User: The target is a CBS domain containing membrane protein from Chloroflexota.

Target sequence: MSRPPICISESTTLPEARRLMQRRRVRRLPVLDSDGRLAGIVTEGDINRISDSQVHDMRQYNLYHRVVDLPVRDFMTRTVITVGPDEPVIAVAQLLLRHRIGGVPVVEGEQVVGVITESDLFRRMVQQEAREWGVGSET

Starting minibinder: PMPSRALREMMYTVFRRSGQDDQAEATLEAARAGDAALLYELIARALRALEERDARGGDGEDDNQ

Co-folded model of the target and the binder:
Amino acid sequence: MSRPPICISESTTLPEARRLMQRRRVRRLPVLDSDGRLAGIVTEGDINRISDSQVHDMRQYNLYHRVVDLPVRDFMTRTVITVGPDEPVIAVAQLLLRHRIGGVPVVEGEQVVGVITESDLFRRMVQQEAREWGVGSET
Amino acid sequence: PMPSRALREMMYTVFRRSGQDDQAEATLEAARAGDAALLYELIARALRALEERDARGGDGEDDNQ
Repeated sequence: MSRPPICISESTTLPEARRLMQRRRVRRLPVLDSDGRLAGIVTEGDINRISDSQVHDMRQYNLYHRVVDLPVRDFMTRTVITVGPDEPVIAVAQLLLRHRIGGVPVVEGEQVVGVITESDLFRRMVQQEAREWGVGSET
Repeated sequence: PMPSRALREMMYTVFRRSGQDDQAEATLEAARAGDAALLYELIARALRALEERDARGGDGEDDNQ
């Protein structure tokens, strides 16, 4: 689980979110409202889909939006699947599998306290089980 | 010892989301055969796939979250 979480505001633009994802090597960003509460989530996939010229006419889009950068509140996912900080690793893994998603925010109270991804879970599970295997990893 | 069922299910998902369906099926077959050595090899392959994806900025399967 990544702590502290890398989050953005509703007014963060698409290019800003893309740059942050690249710089911090994350594929999703929780979006917070002005009170610091979870308002949505944006993924690298969301940004790629909006940038796909087959789905959007960029000329028509620019005319409609008056050539301004698109804020994440206009395209973010608002119904976000989350987990609490005490959720067992196995339960989180099953949640990701069932919903076919790559990560979930960890929320305590109304605050995002972290993000758990498929890769975070897999690496942690391998590390924990390798100790039980007792093999070869130690000299 | 055999990797746990939970880990084997996560391996399967990692391979499927990486577009490596043959490796995902190999995981199920190795589990059924009780072939722990092959499962250890597949774990290493899954870890490399994730590390390569992370290094290149996420060539993996897109998701809604």

All structures here are computed, so every effect on binding is a prediction rather than a measurement.

What happens when the binder takes A to R at position 46 together with L to P at position 47?

Expert: The pair is predicted to impair binding severely. In the starting design, which is the parent, both residues lie in helix 3 against target F122, and L47 also meets target R123. The variant cannot be placed reliably on the target. Proline may disrupt the helix, and arginine may be too large and polar for the space beside F122, but their effects cannot be separated.

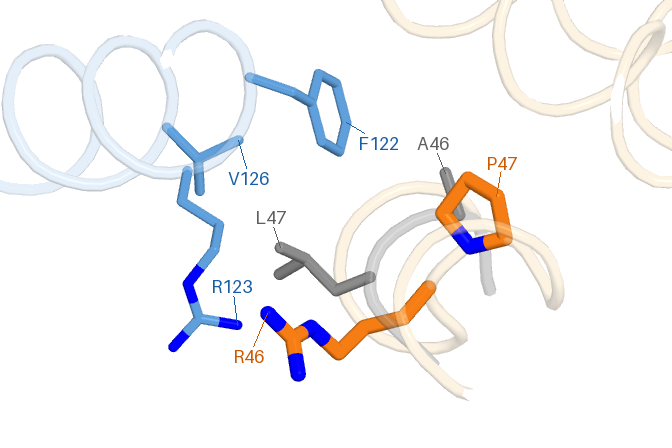
A46R and L47P near target F122, R123 and V126, with the variant laid onto the parent's pose, old side chains in gray, new ones in orange and target residues in blue. The close-ups each come from a single predicted structure, whose polar contacts are dashed; the text follows the consensus of the predictions, so the two can differ.

User: What about D to E at position 62?

Expert: Predicted binding is essentially unchanged, so the parent stays. In the binder's C-terminal tail, D62 only grazes target G45 and R49, and glutamate grazes target R28 instead. Neither acid forms a steady salt bridge with these arginines.

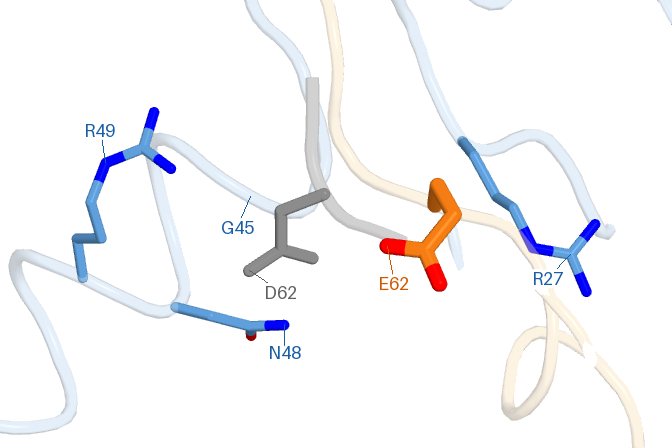
D to E at position 62, with target R27, G45, N48 and R49.

User: How does M to K at position 10 fare?

Expert: This variant is expected to be a weaker binder and is set aside. M10, in helix 1, rests against target A93, E118, F122 and M125. Lysine keeps F122 and M125 and forms a salt bridge with E118, but loses A93. The pose shifts, and binder L7 and I43 both leave target W133. The charge pair and the new packing elsewhere apparently do not make up for disturbing this largely nonpolar patch.

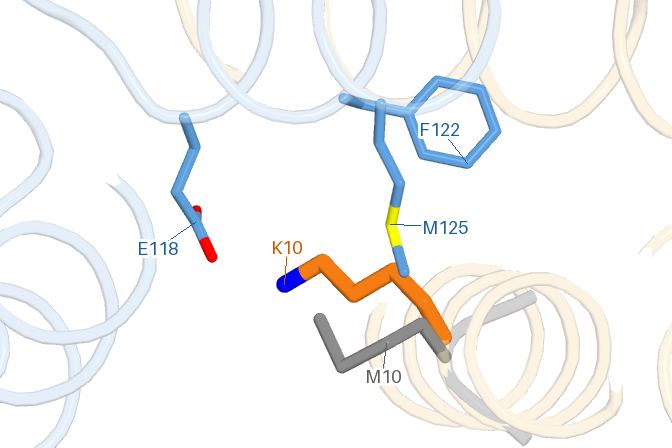
M to K at position 10, with target E118, F122 and M125 and the parent laid onto the new pose.

User: And D to E at position 54?

Expert: The modelled interaction is about as strong as before, and the mutation is not kept. D54, in helix 3, only brushes target R25 and S119. Glutamate makes a backbone hydrogen bond to R25, a hydrogen bond to S119 and a salt bridge with target R123. Meanwhile, binder L7 loses target V126. That loss may offset the gains, or the new polar bonds may add little in competition with water.

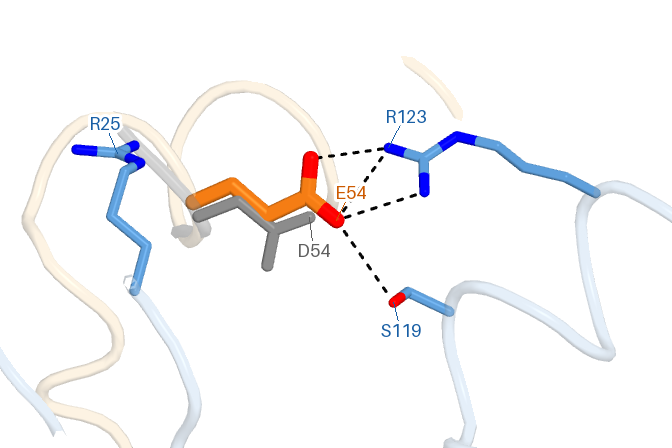
D to E at position 54, with target R25, S119 and R123.

User: What does P to A at position 3 do?

Expert: It is predicted to diminish binding, so proline stays. In the binder's N-terminal loop, P3 lies against target W133. Alanine only skims W133 and target E129, and binder P1 loses W133 as well. Proline rings sit well on aromatic faces and stiffen the backbone, and either property could help hold this loop in place.

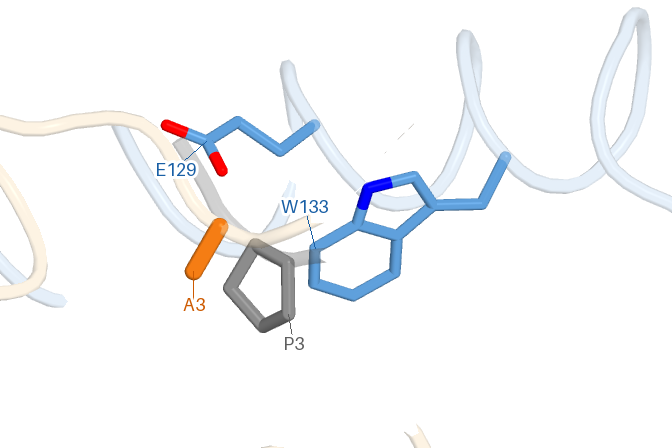
P to A at position 3, with target E129 and W133.

User: Suppose P to R at position 3 comes with E to Q at position 51?

Expert: The modelled interaction gets much weaker, and both mutations are dropped. Arginine trades target W133 for contact with target I90 and a hydrogen bond to target Q128. Binder P1 and L7 also lose W133, and S4 loses its backbone hydrogen bond to target E129. Position 51, in helix 3, hardly reaches target R123 before or after. This points toward position 3 as the cause, though the variant does not isolate it.

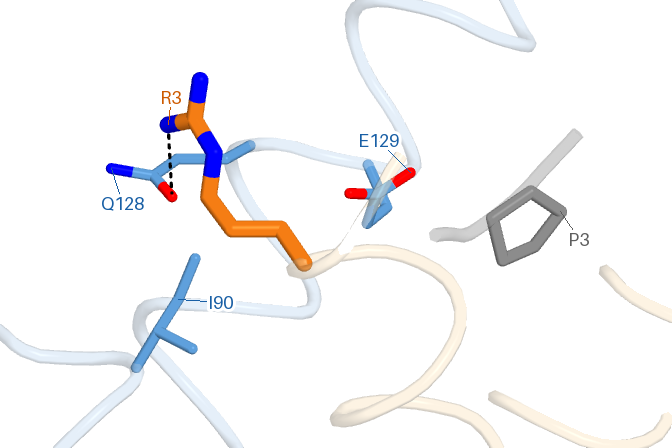
P to R at position 3, with target I90, Q128 and E129 and the parent laid onto the new pose.

User: What comes of S to Y at position 4?

Expert: This mutation is predicted to impair binding and is left out. S4, in the N-terminal loop, hydrogen-bonds to target E129 through both backbone and side chain. Tyrosine keeps the backbone bond, leans on target E129 and E132, and hydrogen-bonds to E132. The side-chain bond to E129 is gone, which suggests that serine's short, well-placed hydroxyl is worth more than the added surface.

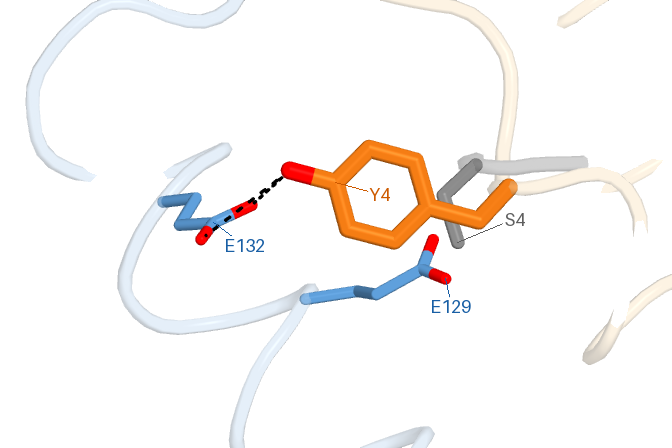
S to Y at position 4, with target E129 and E132.

User: How about G to R at position 57?

Expert: The variant scores about level with the parent in predicted binding and is not adopted. This tail position makes only glancing contact with target E44, whether it holds glycine or arginine. The opposite charges do not produce a steady salt bridge.

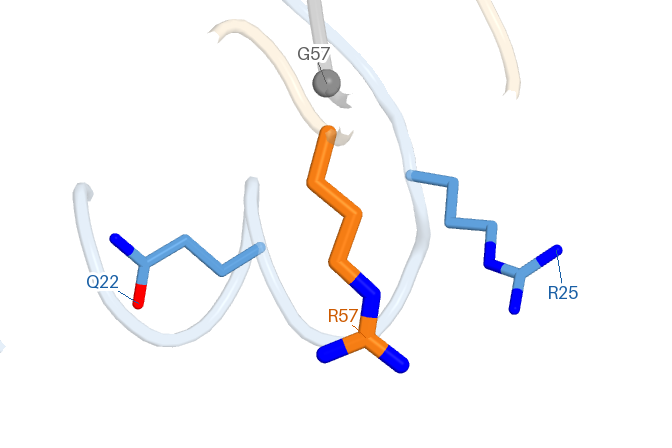
G to R at position 57, with target Q22 and R25.

User: What is the effect of L to N at position 7?

Expert: The variant is expected to be a far weaker binder, so leucine stays. From helix 1, L7 nestles among target F122, M125, V126, E129 and W133. With asparagine, no dependable binding arrangement emerges. A shorter, polar amide probably fills this mostly hydrophobic site poorly and is costly to bury without hydrogen-bond partners.

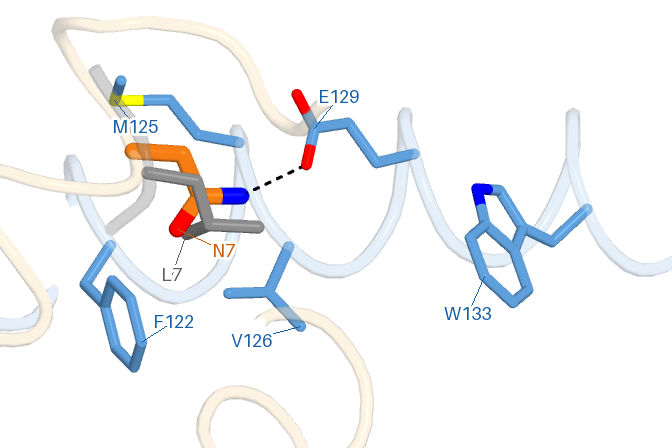
L to N at position 7, with target F122, M125, V126, E129 and W133.

User: And I to F at position 43?

Expert: It is predicted to diminish binding sharply, and the parent stands. I43, in helix 3, touches target V126 and W133. Phenylalanine keeps V126 but exchanges W133 for target F122. Binder P3 and L7 lose W133 too, and L7 loses V126, although binder R16 and R17 gain contacts with target L97 and I101, respectively. The larger ring seems to upset the fit around W133 despite being hydrophobic.

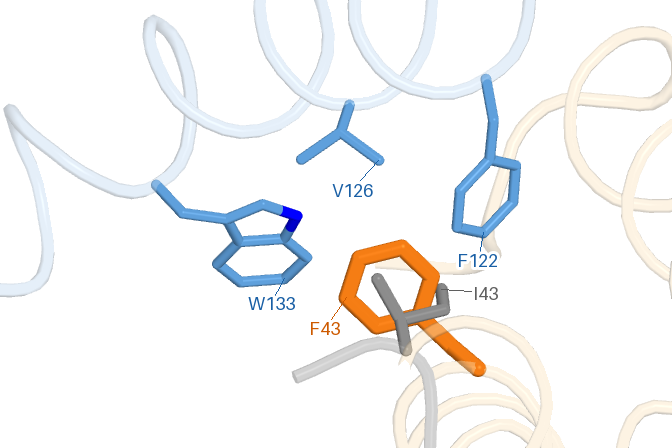
I to F at position 43, with target F122, V126 and W133.

User: What about R to K at position 17 plus D to E at position 63?

Expert: Together they are predicted to improve binding, and this variant becomes the parent. In helix 1, lysine preserves arginine's salt bridge with target E118. In the tail, glutamate retains the salt bridge with target R28 and the backbone hydrogen bond to target T43. It gives up a backbone bond to target R49, but now contacts target I101 and hydrogen-bonds to the backbone of target G102. The longer reach may explain the gain, but neither mutation is tested alone.

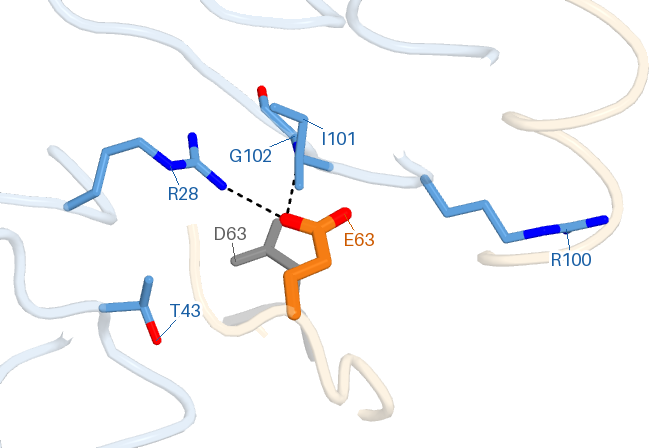
D to E at position 63, with target R28, T43, R100, I101 and G102.

User: On that parent, what does Q to D at position 65 do?

Expert: The modelled interaction gets weaker, so glutamine is retained. As the binder's terminal residue, Q65 fits against target I41, I81 and I101 and hydrogen-bonds with target R28 and the backbones of I81 and G103. Aspartate finds no lasting contact. The pose shifts, binder R53 loses its salt bridge with target E118, and the tail loses hydrogen bonds to target E44 and T77. Shorter, charged and lacking an amide donor, aspartate probably cannot anchor the tail here.

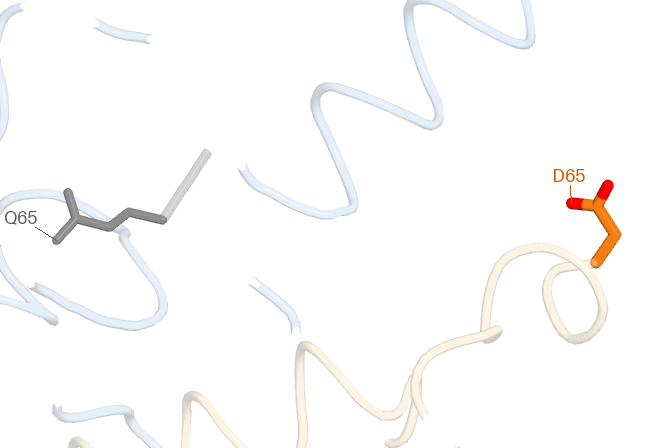
Q to D at position 65, with the parent laid onto the new pose and no target residue near enough to draw.

User: What happens with L to F at position 7 and E to L at position 63?

Expert: This variant scores far below the parent in predicted binding and is discarded. Phenylalanine keeps most of leucine's neighbours but loses target W133. At position 63, leucine touches only target R100, giving up glutamate's salt bridge and hydrogen bonds. Binder S4 also loses its backbone bond to target E129, and A6 leaves target I90. Crowding at position 7, lost polar bonds at position 63, or both could be responsible.

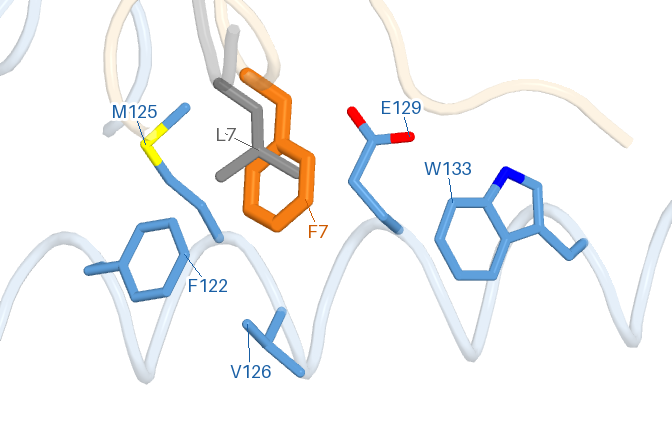
L to F at position 7, with target F122, M125, V126, E129 and W133.

User: How does D to E at position 62 fare in the current parent?

Expert: Again, predicted binding hardly moves, and aspartate stays. Either acid makes only faint contact with target R49, while binder A6 slips off target I90 at no evident cost. In both backgrounds, the length of this acid seems to matter little.

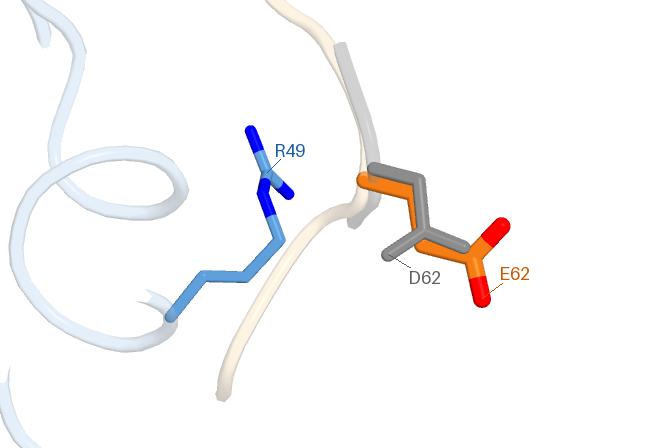
D to E at position 62, with target R49.

User: What about P to A at position 1 with P to F at position 3?

Expert: These mutations are predicted to impair binding greatly, and neither is kept. Both prolines rest on target W133 in the parent. Afterward, A1 scarcely reaches W133 and F3 only brushes target E129. Binder A6 also loses target I90, and L7 loses target V126. Each mutation's share is unknown, but every variant replacing P3 loosens the contact with W133, consistent with a preference for proline.

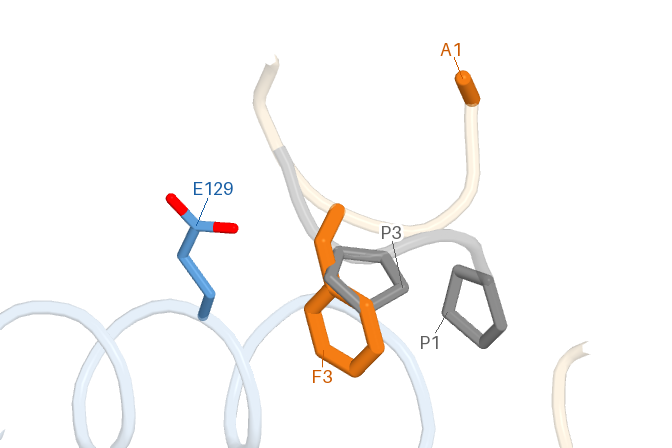
P to A at position 1 and P to F at position 3, with target E129 and the parent laid onto the new pose.

User: And V to I at position 14?

Expert: This mutation is predicted to boost binding and is carried into the new parent. V14, in helix 1, is only just within reach of target E118. Isoleucine settles against both E118 and target F122. Its extra carbon plausibly fills a gap, outweighing the loss of binder M10's contact with target A93 and of G58's backbone hydrogen bond to target E44.

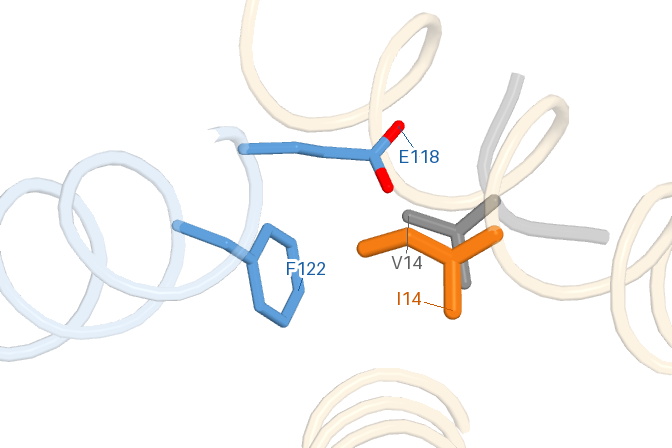
V to I at position 14, with target E118 and F122.

User: What does A to T at position 6 do?

Expert: The variant is expected to be a stronger binder, so threonine is kept. In the parent, A6 in helix 1 only skims target I90, L97 and M125. Threonine sits against I90 and M125 and hydrogen-bonds to target Q94. Nearby, binder M10 regains target A93 while losing target E118 and M125. With both a methyl and a hydroxyl group, threonine appears suited to this partly polar spot.

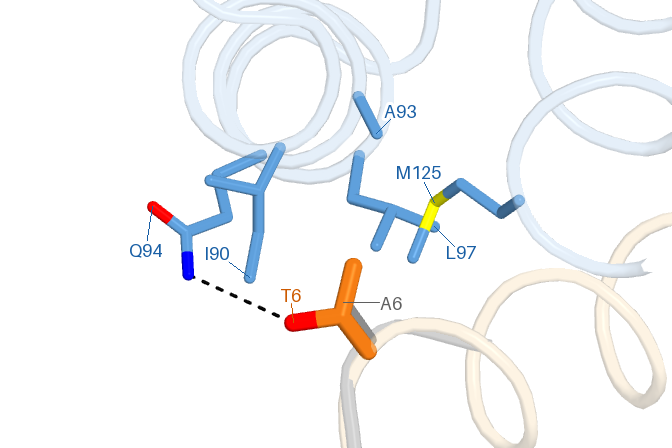
A to T at position 6, with target I90, A93, Q94, L97 and M125.

User: Which design is best overall, and what does this target want from a binder?

Expert: The best design combines A to T at position 6, V to I at position 14, R to K at position 17 and D to E at position 63. It is expected to be a much stronger binder than the start, and its interface is modelled with confidence.

Final sequence: PMPSRTLREMMYTIFRKSGQDDQAEATLEAARAGDAALLYELIARALRALEERDARGGDGEDENQ

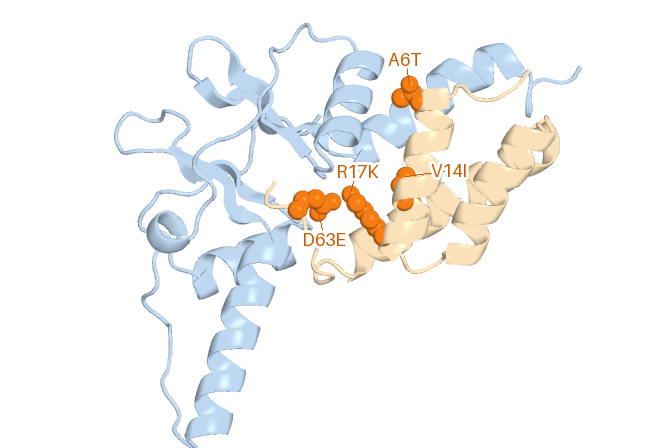
The final complex, with the target in pale blue, the binder in pale orange and side chains that differ from the start as orange spheres.

The predictions favor closely fitted, nonaromatic hydrophobic side chains over target F122, M125, V126 and W133. Binder L7, M10, I14 and I43 supply them, supported by M11, A46 and L47, while P1, P3 and Y40 also cover W133. Modest enlargement is favored where contact is loose, as with isoleucine at position 14 and threonine at position 6.

Around that core, the predictions favor well-placed polar groups: binder S4 for target E129, T6 for target Q94, and a positive residue at position 17 for target E118. In the tail, they favor the amide of Q65 beside target I81 and G103. Glutamate at position 63 is less certain, since it arrives together with K17 and its contacts do not persist in the final model.

They argue against polar or charged replacements at binder positions 7 and 10, aromatic bulk at positions 4 and 43, aspartate at position 65, replacing P3 and, more tentatively, proline within helix 3. Extra charge or reach at positions 54, 57 and 62 brings no predicted gain, while losing contact with target W133 repeatedly accompanies weaker predicted binding.